The surface this nanobody covered was mostly helical, a patch of aromatic and aliphatic side chains mixed with polar ones and bordered by a short loop. It belongs to a DUF4913 domain-containing protein from an unclassified Streptomyces.

Target sequence: MEGSAYAHSLRQLTLWTHHVLLPVYGREVTSAAPWCARWWEHPEAVALLHGLWLAWGDLTGPGSTMTGPANWHRDYLYNVLDHLRAPQGPFAGCKPNTHRPKESPTVAAVDPFGPVPPPA

Starting nanobody: QVQLVESGGGLVQPGGSLRLSCAASGFSISDASIGWYRQAPGKQRELVARFITPLFKRYADSVKGRFTISGDNAKNTVYLQMNSLKPEDTAVYYCNAKVNSPDSPFIWLEYWGQGTQVTVSS

Here is the predicted structure of the unmutated complex.
């Protein structure tokens, strides 16, 4: 159920991203302002775009105020795009047609609190 | 059918705490923006807090630092933790959801709960 719900949400997000976000706000891809064609392979990008999409519905959909669309641009869109497209952001090292997976920082094998406390 | 069931309201003394719950059914809160509004007698309904994702939350200035909104996807529930309550927080609190339609990423629907009374008096 959770995997199927995630797949559905990702398809909806992908449709929105490709048919609304990128056609209107997409810009030339460079090493200084990268974009990965396989953005869904970047968990940080998925998290940020998901929030941006939900904020879009909240601020431009039913019950929104007349200033909602302006607030979406100011409060969400510019911040998310600036972060995603930063030269050292989630898409750093990706080429227009080539995804490069990012490595997570090394995490110590030992939890400070551990499953078993260390001997006294 | 979409339902929003509020709970957790009541009578509390100034300085006290309450936790409101908004249990959602008929949609996943991960496909929605969910918030709390309040309306005191003779006043307009006002936004209190809105939960979009754990990273994107909004608060009215009057409650910032005192109220915390959070979501629990496993229970499909959004909570409003209200601390340091004041008499001016007295109102009916309504849960609101703006939900993405399962049929289109471009269509959003708005739903309201029935409201729960919060009364803060000494």
């Amino acid at each position: 159920m959770e995997g199927s719900a995630y797949a559905h949400s990702l398809r909806q997000l992908t449709l929105w991203t490709h048919h609304v976000l990128l056609p209107v706000y997409g810009r030339e891809v460079t090493s200084a302002a990268p974009w990965c064609a396989r953005w869904w392979e970047h968990p940080e990008a998925v998290a940020l775009l998901h929030g941006l999409w939900l904020a879009w519905g909240d601020l431009t959909g039913p019950g929104s105020t007349m200033t909602g669309p302006a607030n979406w641009h100011r409060d969400y869109l510019y911040n998310v795009l600036d972060h995603l497209r930063a030269p050292q952001g989630p898409f750093a090292g990706c080429k227009p047609n080539t995804h490069r997976p990012k490595e997570s920082p090394t995490v110590a094998a030992v939890d400070p609190f551990g499953p078993v406390p260390p001997p006294a | 059918q979409v339902q929003l069931v509020e709970s957790g309201g009541g009578l509390v003394q100034p300085g006290g705490s309450l936790r409101l719950s908004c249990a959602a059914s008929g949609f996943s809160i991960s496909d929605a923006s969910i918030g709390w509004y309040r309306q005191a007698p003779g006043k307009q309904r006002e936004l209190v807090a809105r939960f979009i994702t754990p990273l994107f939350k909004r608060y009215a200035d009057s409650v910032k630092g005192r109220f915390t909104i959070s979501g629990d996807n496993a229970k499909n529930t959004v909570y409003l933790q209200m601390n340091s309550l004041k008499p001016e927080d007295t109102a009916v609190y309504y849960c609101n959801a703006k939900v993405n339609s399962p049929d289109s990423p471009f269509i959003w629907l708005e739903y309201w709960g029935q409201g729960t009374q919060v009364t803060v008096s000494s």

Every structure and outcome here was predicted, with no affinity measurements behind them. Numbering runs sequentially along each chain, without an antibody scheme. Each step mutated the reference, meaning the best design so far, and was compared with it.

The first step was Lys98→Trp in CDR3. The lysine formed a salt bridge with target Asp58 and hydrogen-bonded to its backbone. Predicted affinity fell sharply. No reliable binding arrangement emerged, probably because a bulky, neutral ring could not replace the charge pair.

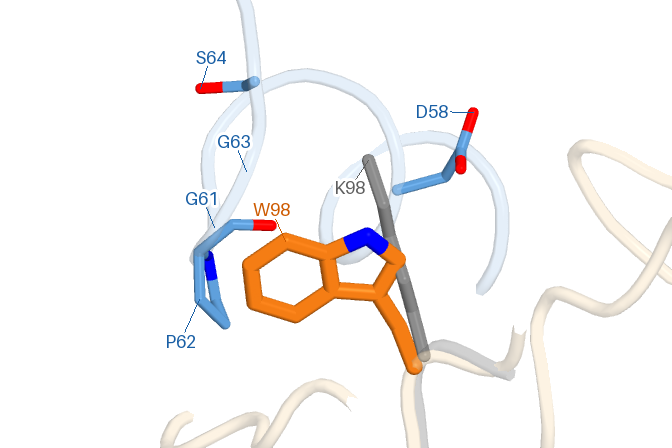
Lys98→Trp overlaid on the reference pose near target Asp58 and Pro62, with the old side chain gray, the new one orange and target residues blue. In every panel, a dashed line is a polar contact in that particular model; the text goes by what most predictions agree on, which may be fewer bonds.

Trp108→Gln changed a CDR3 ring that rested against target Trp53, Leu54, Gly57 and Pro62. This was computed to be highly unfavorable. The nanobody had no convincing placement, suggesting that this greasy patch needed more than a flexible, polar side chain.

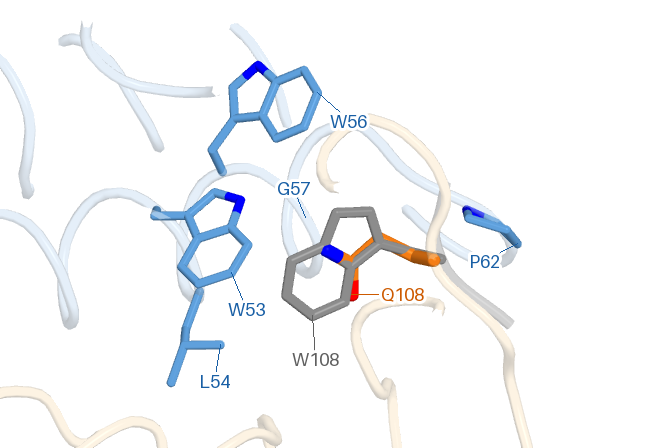
Trp108→Gln beside target Trp53, Leu54, Gly57 and Pro62.

Pro54→Ser altered a CDR2 residue with no persistent target contact. Predicted affinity rose, and this became the reference. Serine made no lasting contact either, so the interface offered no direct explanation, though removing proline may have relaxed the loop.

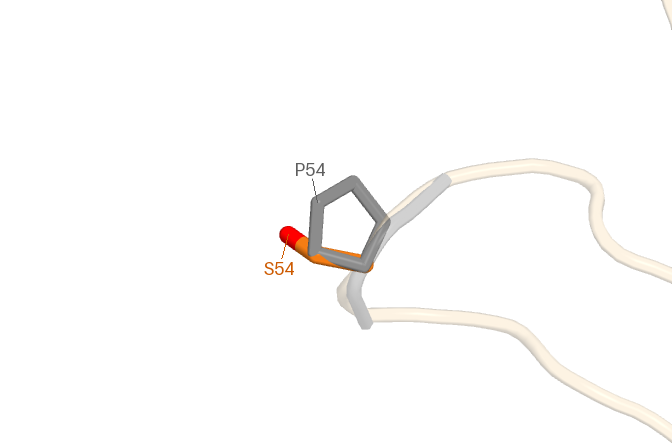
Pro54→Ser, with no target residue near enough to draw.

Trp108→Phe returned to the ring lying on target Trp53, Leu54, Gly57 and Pro62. The variant was predicted to bind more tightly and was carried forward. Phenylalanine traded Pro62 for target Trp56 and kept the rest. Elsewhere, binder Phe56 reached target Leu48, while binder Pro105 stopped packing against target Trp53. A smaller ring seemed to fit better while preserving the aromatic character glutamine had lacked.

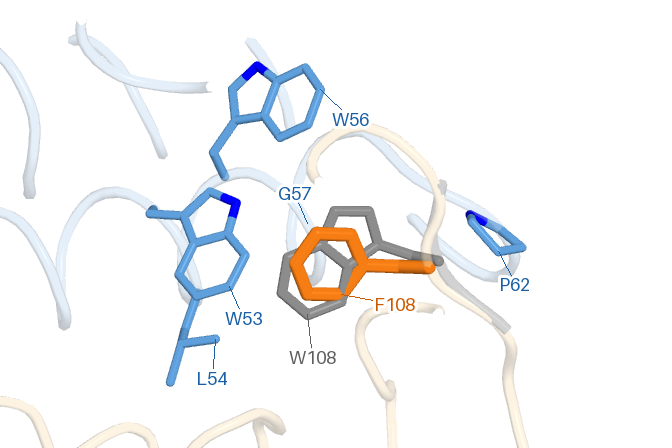
Trp108→Phe among target Trp53, Leu54, Trp56, Gly57 and Pro62.

Lys98→Arg/Phe108→Leu changed both the lysine, which held target Asp58 and the Pro62 backbone, and the ring on target Trp53, Leu54, Trp56 and Gly57. Predicted affinity decreased steeply. The nanobody shifted position, with arginine hydrogen-bonding to target His19 and leucine meeting target Thr14, Leu15 and His18. Retaining charge and hydrophobicity was apparently insufficient, though neither mutation could be blamed alone.

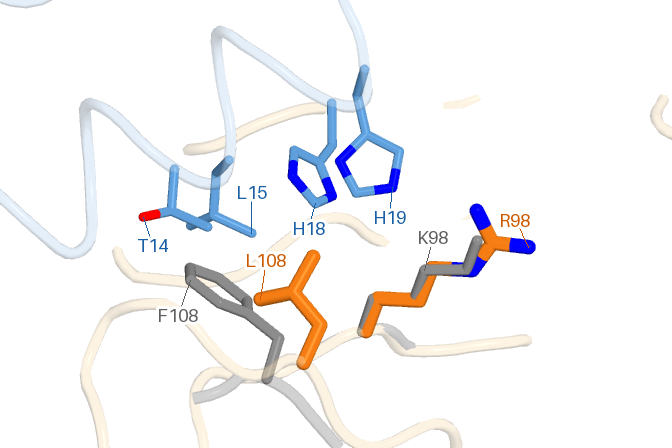
Lys98→Arg/Phe108→Leu, with the binders superimposed, near target Thr14, Leu15, His18 and His19.

Phe56→Ile replaced a CDR2 ring spanning target Leu48, Gly51, Tyr76 and Val80. It was predicted to bind more weakly. Isoleucine kept only Gly51 and Tyr76, and binder Ile52 and Leu55 lost packing too, although binder Glu110 settled against target Pro62. The shorter side chain probably underfilled the site.

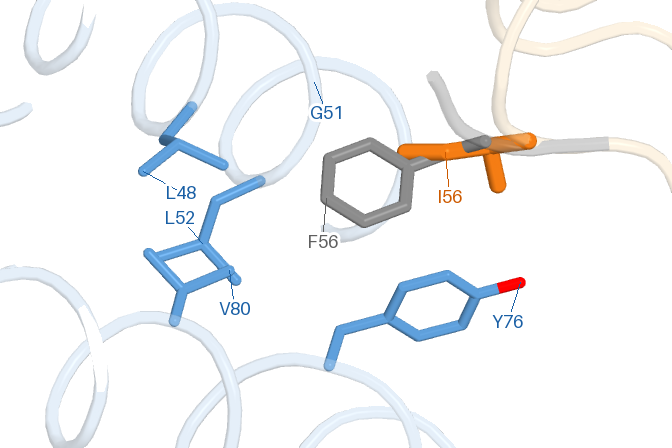
Phe56→Ile beside target Leu48, Gly51, Tyr76 and Val80.

Phe56→Trp/Phe108→Leu enlarged that same CDR2 ring and removed the CDR3 ring from the patch around target Trp53. Predicted affinity fell a long way. In a different pose, the new tryptophan met target Trp16 and Val20, and leucine again lay by target Thr14, Leu15 and His18. Both displaced variants shared Leu108, which made it a suspect, but it was never tested alone.

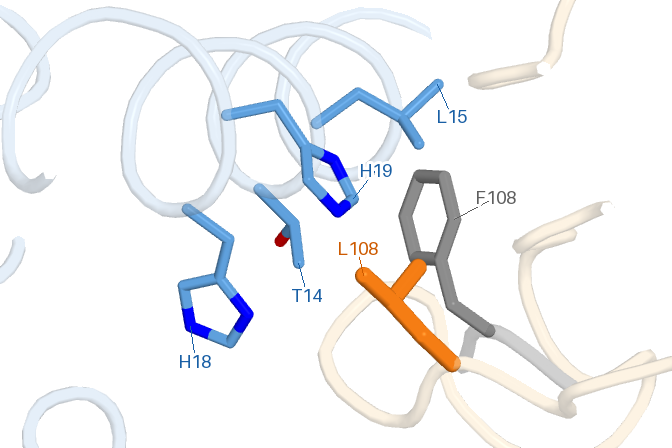
Phe108→Leu, with the binders superimposed, near target Thr14, Leu15 and His18.

Arg58→Trp concerned a CDR2 arginine that had paired with target Asp58 at the start but now only grazed target Tyr76. The mutation was computed to be strongly unfavorable. No dependable pose was found. So faint a contact did not explain this, though added bulk or lost positive charge may have mattered.

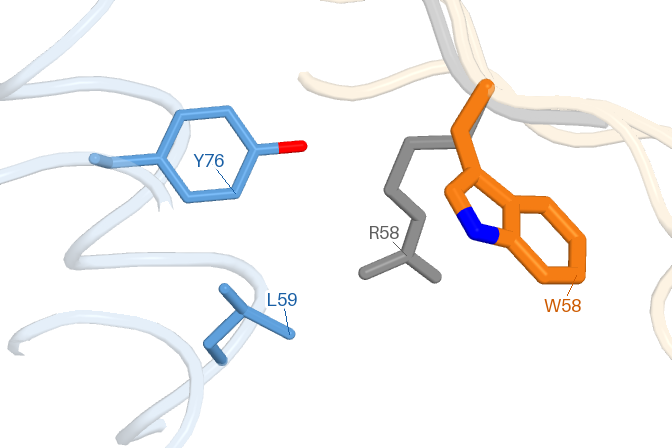
Arg58→Trp overlaid on the reference pose near target Leu59 and Tyr76.

Arg50→Lys swapped another CDR2 arginine, this one salt-bridged to target Asp58. Predicted affinity was essentially unchanged, and the reference kept arginine. Lysine preserved the bridge, although binder Ser33 lost its hydrogen bond to the aspartate. Charge seemed to matter more here than the group carrying it.

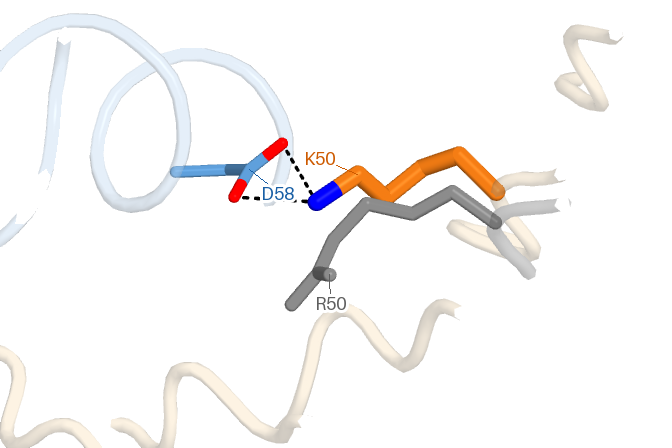
Arg50→Lys next to target Asp58.

Ser30→Phe/Glu110→Val combined a CDR1 serine, which made a backbone hydrogen bond with target His50, and a CDR3 glutamate that brushed target Pro62 and Gly63. Predicted affinity increased, making this the reference. Phenylalanine kept the backbone bond and nestled against target Met1, Tyr6, Ser9 and His50, while valine packed against Pro62. Both plausibly buried more nonpolar surface, but their contributions were not separated.

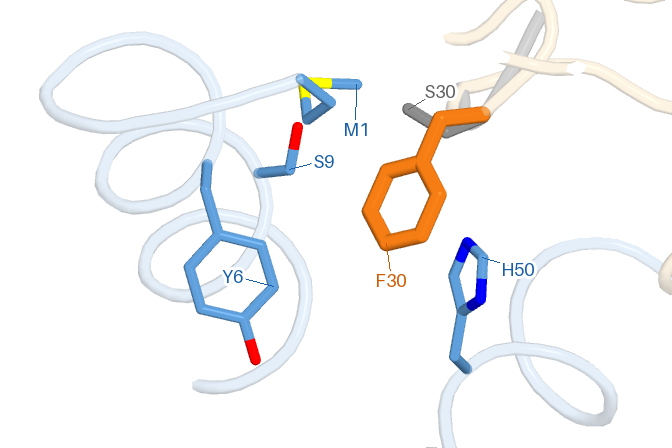
Ser30→Phe among target Met1, Tyr6, Ser9 and His50.

Ser33→Ile replaced a small CDR1 residue hydrogen-bonded to target Asp58. The variant was predicted to bind far more weakly. Isoleucine touched target Leu54 and Asp58 without that bond, and binder Ile52 and Leu55 lost packing. A branched hydrocarbon probably crowded the aspartate while offering it no polar partner.

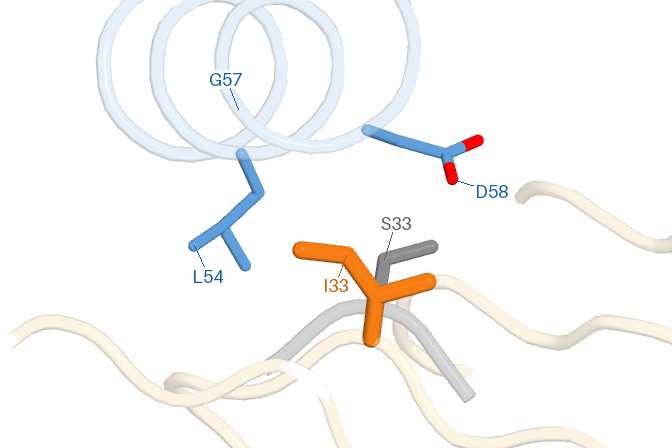
Ser33→Ile beside target Leu54, Gly57 and Asp58.

Ser33→Asn put a polar amide in place of the same hydroxyl facing target Asp58. Predicted affinity fell markedly. Asparagine still touched the aspartate but hydrogen-bonded to the target Leu54 backbone, and binder Phe30, Ile52 and Phe56 each lost some packing. Together, the two substitutions suggested a need for serine's small size and precise bonding geometry.

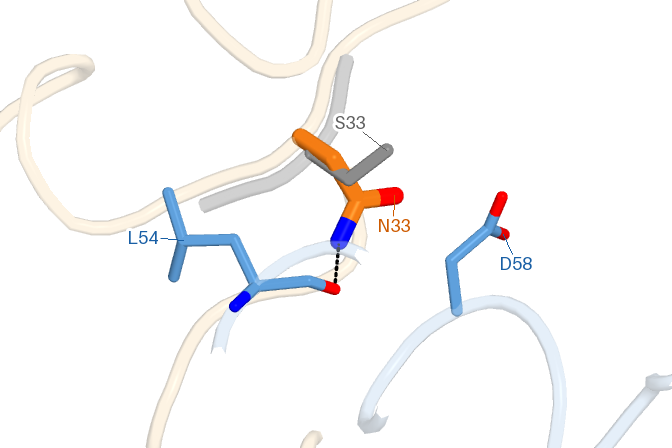
Ser33→Asn beside target Leu54 and Asp58.

Asn100→Leu changed a CDR3 residue that hydrogen-bonded to target Gln12 and leaned on target Trp53. This was computed to be very unfavorable. Leucine kept the Trp53 contact, but the bond to Gln12 vanished, as did the one from binder Ser101's backbone. Binder Pro105 gained packing on Trp53 as Phe108 lost it. The amide had probably helped position the loop.

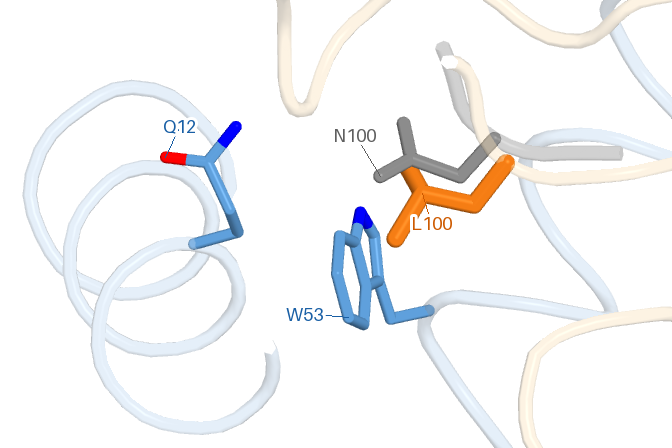
Asn100→Leu near target Gln12 and Trp53.

Leu55→Ile rearranged a CDR2 side chain resting on target Ala47. Predicted affinity decreased. That contact survived, but binder Phe30 lost target Tyr6 and binder Phe56 lost target Leu48. Branching closer to the backbone may have nudged the loop.

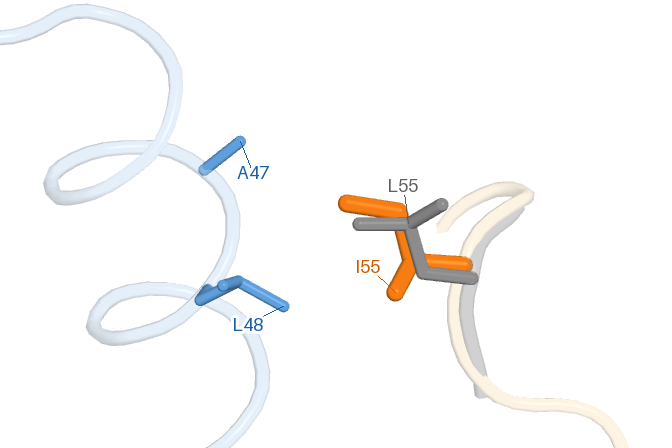
Leu55→Ile near target Ala47 and Leu48.

Phe56→Ile/Phe106→His altered the CDR2 ring between target Leu48 and Val80, along with a CDR3 ring on target Trp16, His19 and Val20. The pair was predicted to bind much more weakly. Isoleucine again reached only target Gly51 and Tyr76, while histidine left its predecessor's partners for target Trp56. The drop exceeded that for Phe56→Ile in an earlier reference, hinting that the more polar ring added a cost.

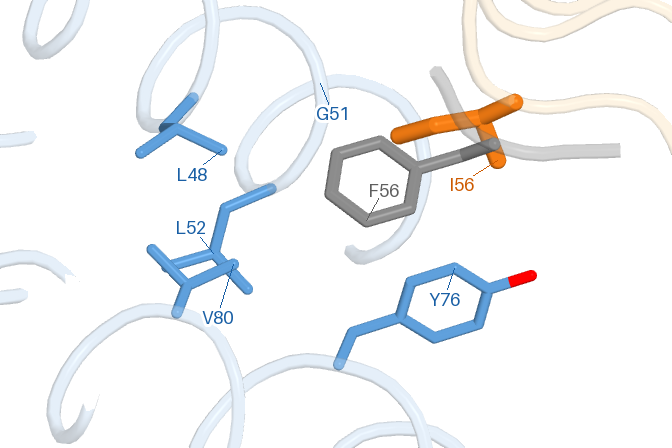
Phe56→Ile near target Leu48, Gly51, Tyr76 and Val80.

Pro105→Gln replaced a CDR3 proline that lay against target Gln12 and Leu15 and made a backbone hydrogen bond with target Trp53. Predicted affinity fell substantially. Glutamine kept all of this and added target Trp16, so the contacts did not account for the loss. Proline may have been holding the loop in shape.

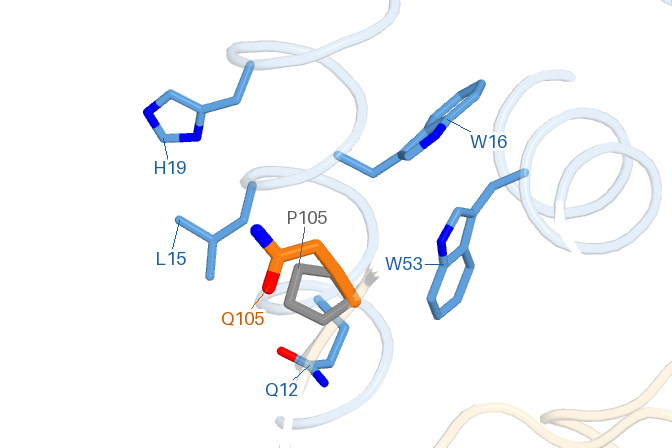
Pro105→Gln among target Gln12, Leu15, Trp16, His19 and Trp53.

Phe56→Leu/Pro105→Trp changed the CDR2 ring spanning target Leu48 to Val80 and that same proline by target Gln12 and Leu15. The combination was computed to be strongly unfavorable. Leucine, like isoleucine, kept only target Gly51 and Tyr76. Tryptophan spread onto target Trp16, His19 and Val20 but lost the backbone bond to Trp53, and binder Phe106 lost Trp16. An underfilled site and a crowded loop could both have contributed.

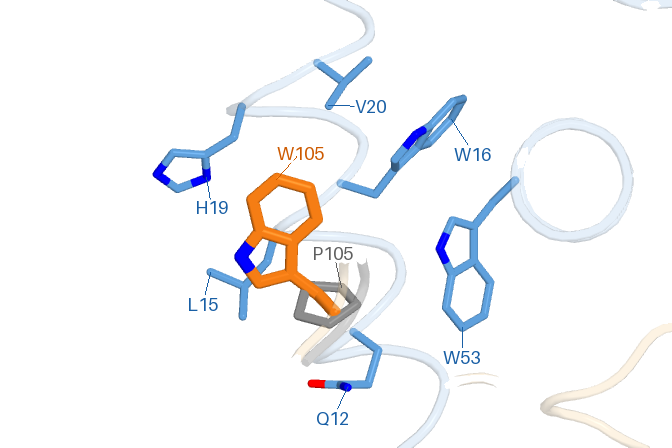
Pro105→Trp among target Gln12, Leu15, Trp16, His19, Val20 and Trp53.

The best design overall carried Ser30→Phe/Pro54→Ser/Trp108→Phe/Glu110→Val. It was predicted to bind far more tightly than the starting nanobody, with a confidently modelled interface.

Final nanobody: QVQLVESGGGLVQPGGSLRLSCAASGFSIFDASIGWYRQAPGKQRELVARFITSLFKRYADSVKGRFTISGDNAKNTVYLQMNSLKPEDTAVYYCNAKVNSPDSPFIFLVYWGQGTQVTVSS

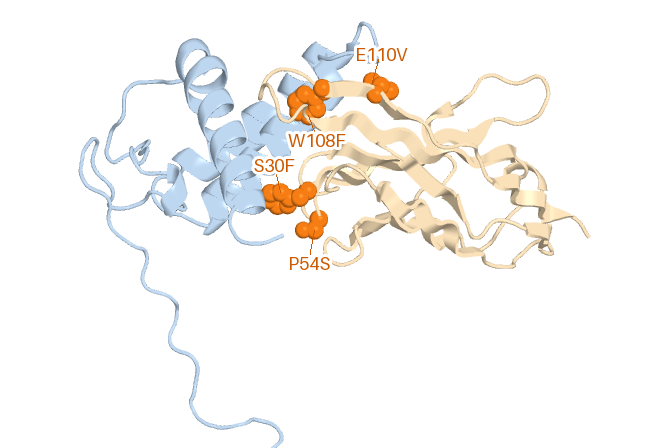
The final complex, with the target pale blue, the binder pale orange and side chains that differ from the start as orange spheres.

The predictions favored a binder that surrounded target Asp58 with complementary partners: lysine at binder position 98, a positive charge at 50 and a small serine at 33. Target Gln12 was best served by hydrogen bonds from binder Asn100 and the nearby backbone.

Around those polar anchors, the models preferred phenylalanines: at binder position 108 against target Trp53 and Leu54, at 56 between target Leu48 and Val80, and probably at 106 against target Trp16 and Val20. Phe30 and Val110 were favored as a pair at the edges. Serine was preferred at 54, proline at 105, leucine at 55 and arginine at 58, for reasons that direct contacts did not fully reveal.

The changes to avoid, by these predictions, were bulk near target Asp58, hydrocarbons in place of hydrogen-bonding groups, and aliphatic or polar replacements for the aromatic rings. Extra contacts alone were a poor guide, since a side chain could touch more of the target while predicted affinity fell.